Engineer: The target's only cysteine sits in the binding site, on a helix, among histidines and acidic residues. What are the two proteins?

Analyst: The target is a metal-dependent transcriptional regulator from a Tissierellia bacterium, possibly just one domain of it. The binder is a 65-residue minibinder that lays its first helix across the site, with support from its second. All structures and changes in binding here are computed, not measured.

Engineer: The target sequence is: MKLYESAEDYLETILMLSEELEQVRSVDVANKMSFSKASVSVAMKKLREQNLVEFDSDGGIHLLPKGREIAERVYQKHMAIARFLRQIGVDPVTATQEACKIEHDISEDTFLKLIAHSQAIEEMKNS

The starting binder, our template until a step improves on it, is: SPEEKEKAIIAFGKALIYYIIFKRHAERIIKNSKDKEEVKEVKKQLKEAEKKMNELEKKLKKFLS

The predicted pose of the binder on its target:
Amino acid sequence: MKLYESAEDYLETILMLSEELEQVRSVDVANKMSFSKASVSVAMKKLREQNLVEFDSDGGIHLLPKGREIAERVYQKHMAIARFLRQIGVDPVTATQEACKIEHDISEDTFLKLIAHSQAIEEMKNS
Amino acid sequence: SPEEKEKAIIAFGKALIYYIIFKRHAERIIKNSKDKEEVKEVKKQLKEAEKKMNELEKKLKKFLS
């Protein structure tokens, strides 16, 4: 399944809000991101139709397994790239900021190679 | 403590992700919207978000120093 960029943004937002709130609703997404209620409603309908999210009887949004996989993958890319930059000596603040720029603009293949090098560095330190 | 510093870095990263997502959306509105009041409001919100992120960056730098 190939997703447009804004779908990943919504899924990642839902994931992060679920760590902050007991229940995530469309209004929470709209308020957090300053998106219009209409735009969020359209996006949630699309995500539901793709079996990425579901709504409970109280209107709470829940990530379905595929939606959670996508959200966690995007979020973990930020963390992994920031960790790699810190490994090569970039200060924590800069590493965090530049990881967000790099994640957006690199291919999946480049990211996987970066992760492999990051893991190799950790293994050398622990061997 | 190293644990407190790591938590602060993670919290900053989450805030930055929210900001980047918002900024991307705001810039599309500013570029493409014909609704002048919507563009004005979004520009105001973007400026406020940038200010908040600058404050968080300063706070984190001080905490890590």

What happens with Y to K at position 18 and F to Y at position 22, both on the binder's first helix?

Analyst: The pair is expected to reduce affinity sharply. In the template, Y18 lies against the target's M16, K32 and M33 and hydrogen-bonds to E20 and the L17 backbone, while F22 touches S34. The mutant cannot be placed reliably, so neither mutation can be singled out.

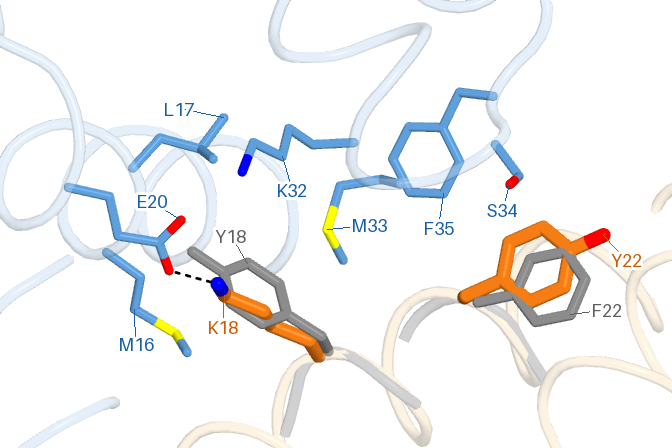
Y to K at position 18 and F to Y at position 22 near the target's M16, E20, M33 and S34, with old side chains gray, new ones orange and target residues blue. In every panel, a dashed line is a polar contact in that particular model; a bond that most other predictions lack is treated as absent in the text.

Engineer: And I to L at position 21, on the same helix?

Analyst: A large reduction in affinity is expected. I21 rests against the target's D9 and M33, but with leucine the model finds no convincing binding arrangement. The contacts don't explain such a response to so small a change.

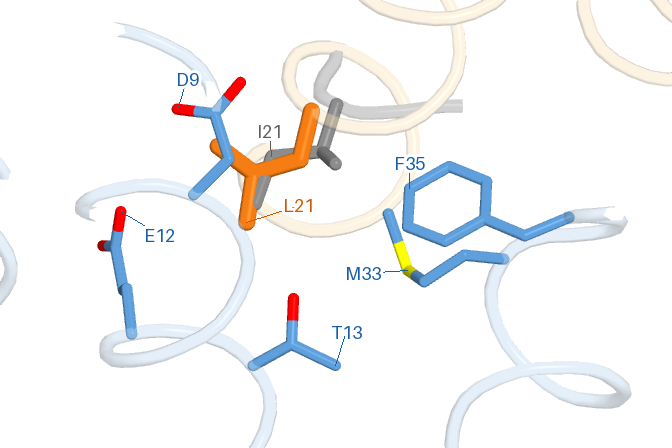
I to L at position 21, with the target's D9 and M33.

Engineer: What about F to E at position 12?

Analyst: That is expected to reduce affinity. The ring covers the target's V93, T96 and Q97, whereas glutamate only grazes V93 and T96. A charged group is probably poor cover for this partly nonpolar patch.

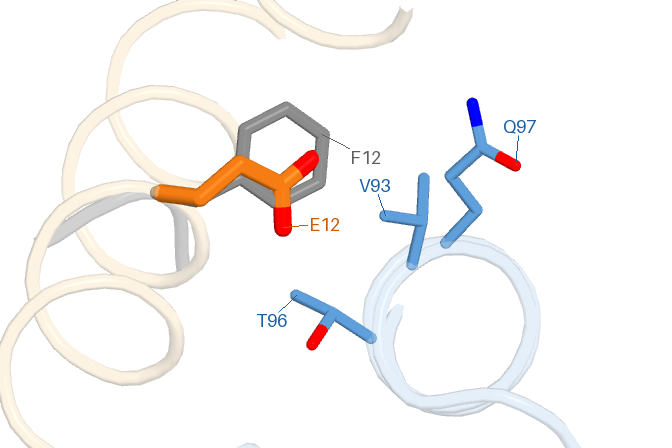
F to E at position 12, with the target's V93, T96 and Q97.

Engineer: How does I to L at position 17 fare?

Analyst: Expected affinity is about unchanged. Leucine keeps isoleucine's contacts with the target's M16, Y75 and H78 but loses E12. Either nonpolar shape seems to serve, and the starting design stays the template.

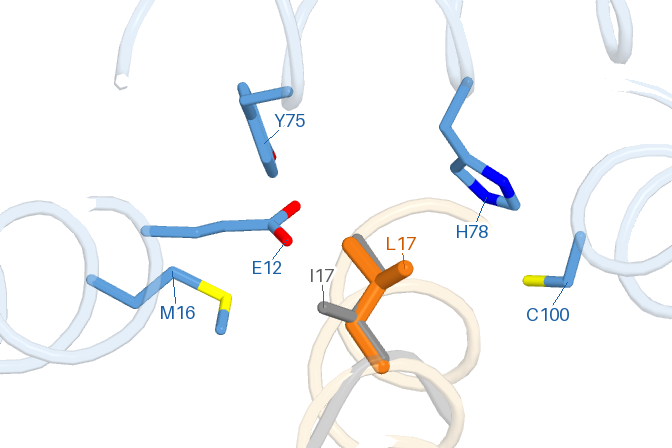
I to L at position 17, with the target's E12, M16, Y75 and H78.

Engineer: Suppose we combine G to H at position 13 with L to F at position 16.

Analyst: Together they are expected to enhance affinity. Glycine hardly reaches the target's T96, but histidine meets H78, M79 and T96. Phenylalanine takes over leucine's place against T96, Q97 and the cysteine, C100. Filling empty space is a plausible reason, though the credit can't be divided. Both enter the template.

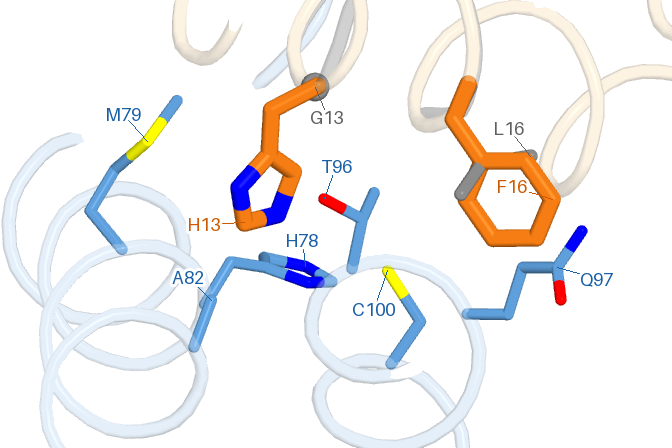
G to H at position 13 and L to F at position 16, with the target's H78, M79, T96 and C100.

Engineer: What does I to R at position 17 do?

Analyst: It is expected to enhance affinity, and it is carried forward. Arginine gives up the target's Y75 but keeps E12, M16 and H78, adding salt bridges to E12 and E103 and a hydrogen bond to H78. Its long chain apparently supplies packing while its charged tip reaches the acids. The binder's H13 also gains hydrogen bonds to H78 and T96.

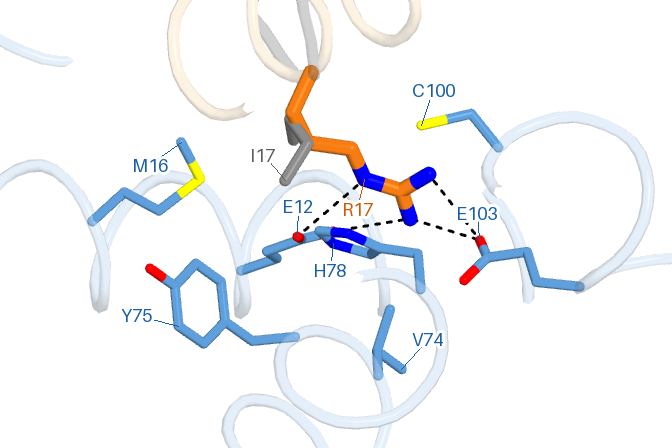
I to R at position 17, with the target's E12, M16, H78 and E103.

Engineer: Then R to L at position 17 with Y to K at position 18?

Analyst: Affinity is expected to fall. Leucine regains the target's Y75 but forfeits arginine's salt bridges and hydrogen bond. K18 keeps M16 and M33 and pairs with E20, losing tyrosine's contacts with K32 and L17. Since leucine only matched isoleucine earlier, removing arginine is the likelier cause.

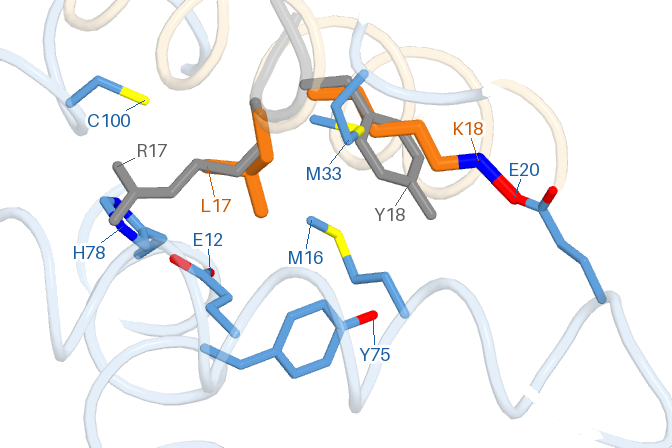
R to L at position 17 and Y to K at position 18, with the target's E12, M16, E20 and M33.

Engineer: And I to V at position 9, plus E to K at position 57 on the second helix?

Analyst: Little change in affinity is expected. Valine touches the target's R86 and P92 as isoleucine does. K57 stays against V93 but lacks glutamate's hydrogen bond to Q97. Neither is kept.

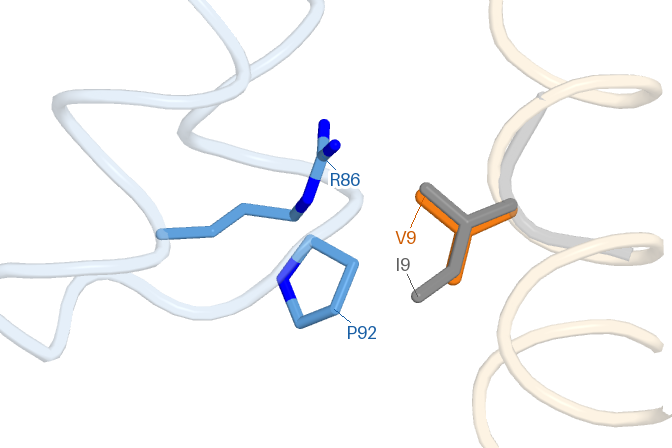
I to V at position 9, with the target's R86 and P92.

Engineer: What comes of I to Y at position 21?

Analyst: Affinity is expected to hold level. Tyrosine keeps the target's D9 and M33 and adds a hydrogen bond to E12. However, the binder's R17 packs less against E12, and Y18 loses its hydrogen bond to E20. Gains and losses may cancel, and isoleucine stays.

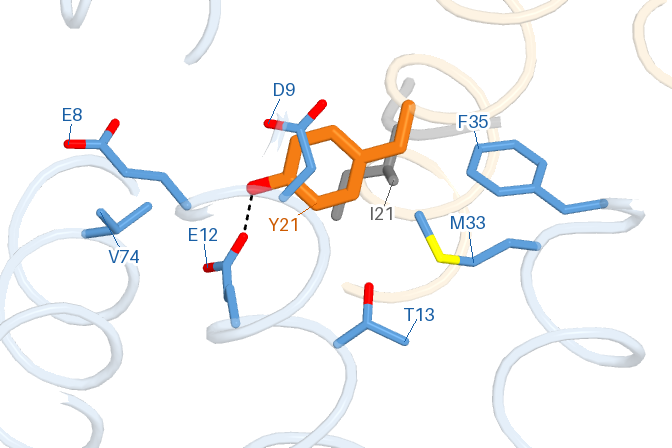
I to Y at position 21, with the target's D9, E12 and M33.

Engineer: How about E to V at position 57?

Analyst: This is expected to leave affinity much as it is. Valine still touches the target's V93 but cannot hydrogen-bond to Q97. That bond again looks dispensable, though the template keeps glutamate.

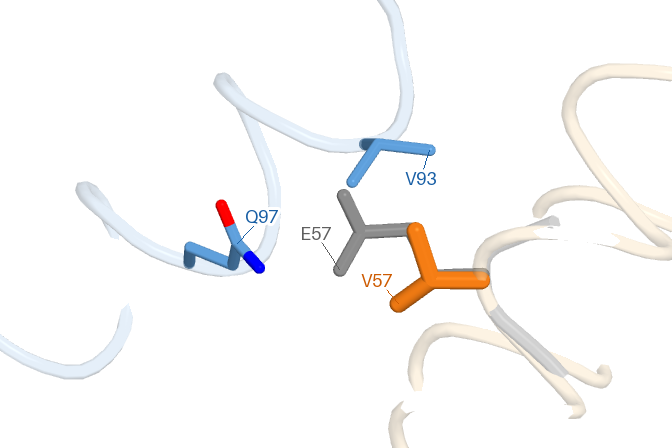
E to V at position 57, with the target's V93 and Q97.

Engineer: And K to R at position 14, on the first helix?

Analyst: No real shift in affinity is expected. Lysine only brushes the target's M16 and Y75. Arginine lies against M16, hydrogen-bonds to its backbone and to Y75, and forms salt bridges with E19 and E20. These extra contacts don't account for the flat result, though exposed polar groups often gain little by trading water for a partner. Lysine stays.

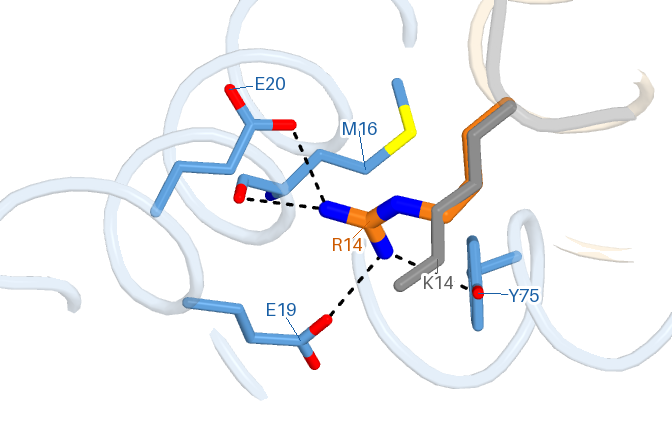
K to R at position 14, with the target's M16, E19, E20 and Y75.

Engineer: What follows from H to S at position 13 with H to F at position 25?

Analyst: This step is expected to reduce affinity. Serine still reaches the target's M79 and hydrogen-bonds to T96, but it loses H78, as does the hydrogen bond from the binder's R17. F25 meets the target's F35 just as histidine does. The contacts point toward position 13, without isolating it.

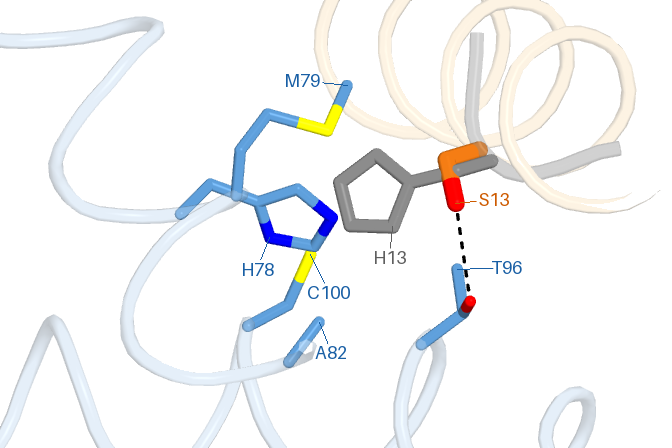
H to S at position 13, with the target's H78, M79 and T96.

Engineer: And Y to K at position 18 together with I to L at position 21?

Analyst: The combination is expected to enhance affinity, and it becomes the template. K18 lies along the target's M16 and M33 and replaces tyrosine's hydrogen bond to E20 with a salt bridge. L21 keeps D9 and M33. Further along the binder, F22 gains F35, R24 pairs with E103, and H25 hydrogen-bonds to the S36 backbone, so the helix may sit slightly differently. Both mutations appeared earlier in steps predicted to bind less well, which suggests their effect depends on the surrounding residues.

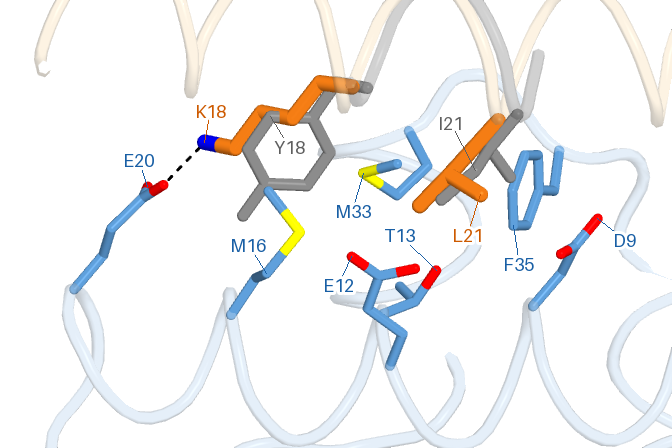
Y to K at position 18 and I to L at position 21, with the target's D9, M16, E20 and M33.

Engineer: What about K to R at position 18 and L to R at position 60, on the second helix?

Analyst: Expected affinity scarcely moves. R18 retains the target's E20 and M33 but loses M16, and position 60 only skims V93 with either side chain. Both basic residues seem acceptable at 18, and the template stands.

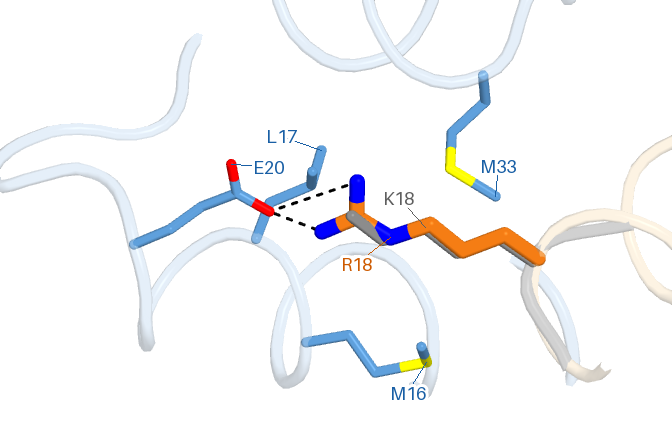
K to R at position 18, with the target's M16, E20 and M33.

Engineer: And R to K at position 17?

Analyst: That mutation is expected to reduce affinity. Lysine preserves the packing and the salt bridges to the target's E12 and E103, but not the hydrogen bond to H78. The binder's R24 also loses E103. Charge alone seems insufficient, perhaps because arginine's broad tip can serve more partners at once.

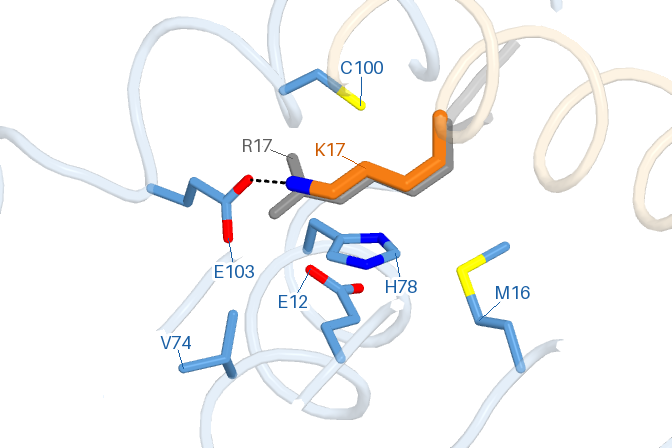
R to K at position 17, with the target's E12, H78 and E103.

Engineer: How do F to Y at position 16 and L to T at position 21 fare?

Analyst: Lower affinity is expected. Y16 keeps the ring's contacts with the target's T96, Q97 and C100. The shorter threonine touches D9 but not M33, and the binder's R17 and K18 both come away from M16. Looser packing on these methionines may be responsible, though the added hydroxyl at 16 could contribute.

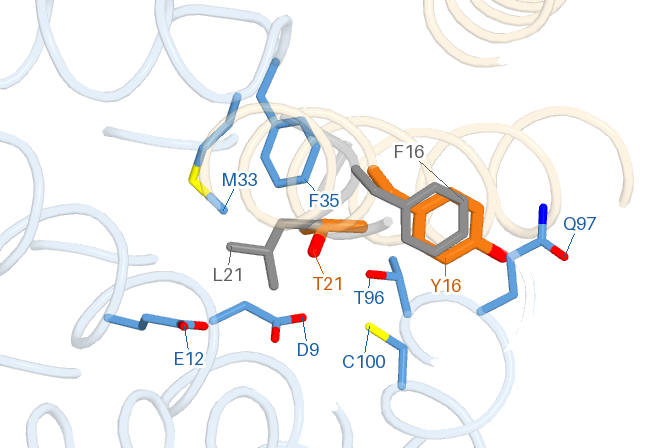
F to Y at position 16 and L to T at position 21, with the target's D9, M33, T96 and C100.

Engineer: And I to Y at position 20 with L to M at position 21?

Analyst: They are expected to reduce affinity. Tyrosine settles against the target's C100 and K101, where isoleucine only grazes C100. But M21 loses M33, the binder's R17 and K18 lose M16, and K18 parts from E20. Either mutation could be shifting the helix.

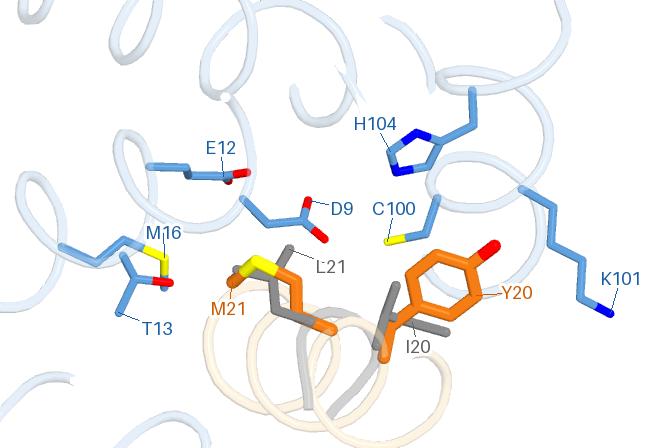
I to Y at position 20 and L to M at position 21, with the target's D9, M16, C100 and K101.

Engineer: What happens with R to F at position 24 and L to A at position 64, near the binder's end?

Analyst: Affinity is expected to drop steeply. R24 forms salt bridges with the target's D9 and E103 and hydrogen-bonds to H104, whereas phenylalanine only meets Y4. Alanine loses leucine's contact with P92. Leaving those acids without this partner is probably costly, but both losses may matter.

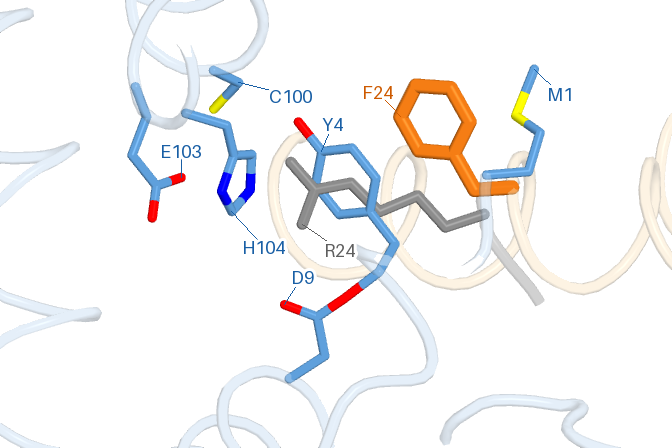
R to F at position 24, with the target's Y4, D9, E103 and H104.

Engineer: And I to V at position 9 alone?

Analyst: Affinity is expected to stay about the same. Valine keeps the target's R86 and P92, while the binder's E6 loses its salt bridge to R86 and I10 leaves M79. Those contacts seem to matter little, and isoleucine remains.

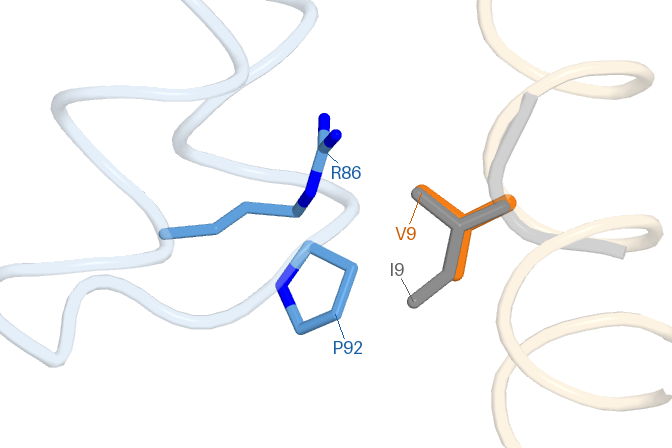
I to V at position 9, with the target's R86 and P92.

Engineer: Which design comes out best overall?

Analyst: The template carrying H13, F16, R17, K18 and L21. It is expected to enhance affinity greatly over the start, and its interface is modelled with confidence.

Its sequence is: SPEEKEKAIIAFHKAFRKYILFKRHAERIIKNSKDKEEVKEVKKQLKEAEKKMNELEKKLKKFLS

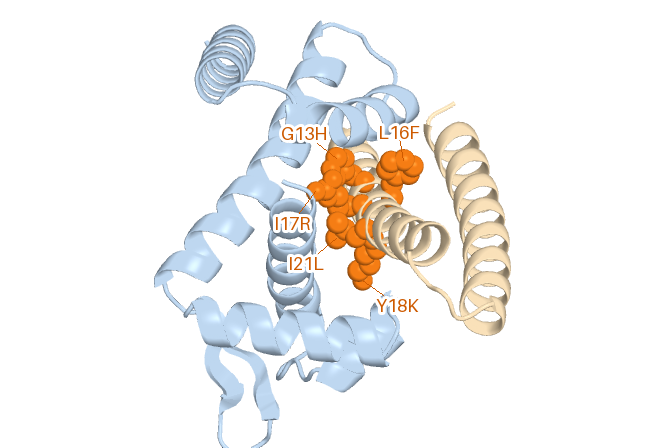
The final complex, with the target pale blue, the binder pale orange and the side chains that differ from the start as orange spheres.

Engineer: So what does this target want from a binder?

Analyst: The predictions favor a helix that brings basic side chains to the target's acids: arginine at 17 for E12, E103 and H78, arginine at 24 for D9 and E103, and lysine or arginine at 18 for E20. They also favor close cover of the neighboring surface, with phenylalanines at 12 and 16 along the stretch from V93 to C100, histidine at 13 against H78, M79 and T96, and a residue at 21 that reaches M33. Leucine serves there alongside R17 and K18, though not in the starting design. Positions 9, 14, 57 and 60 tolerate the substitutions tried.

The predictions argue against glutamate at 12 and lysine or leucine in place of R17. Less certainly, since the evidence comes from paired mutations, they argue against shrinking H13, giving up M33 at 21, or removing R24 and L64. Extra contacts alone do not ensure higher predicted affinity.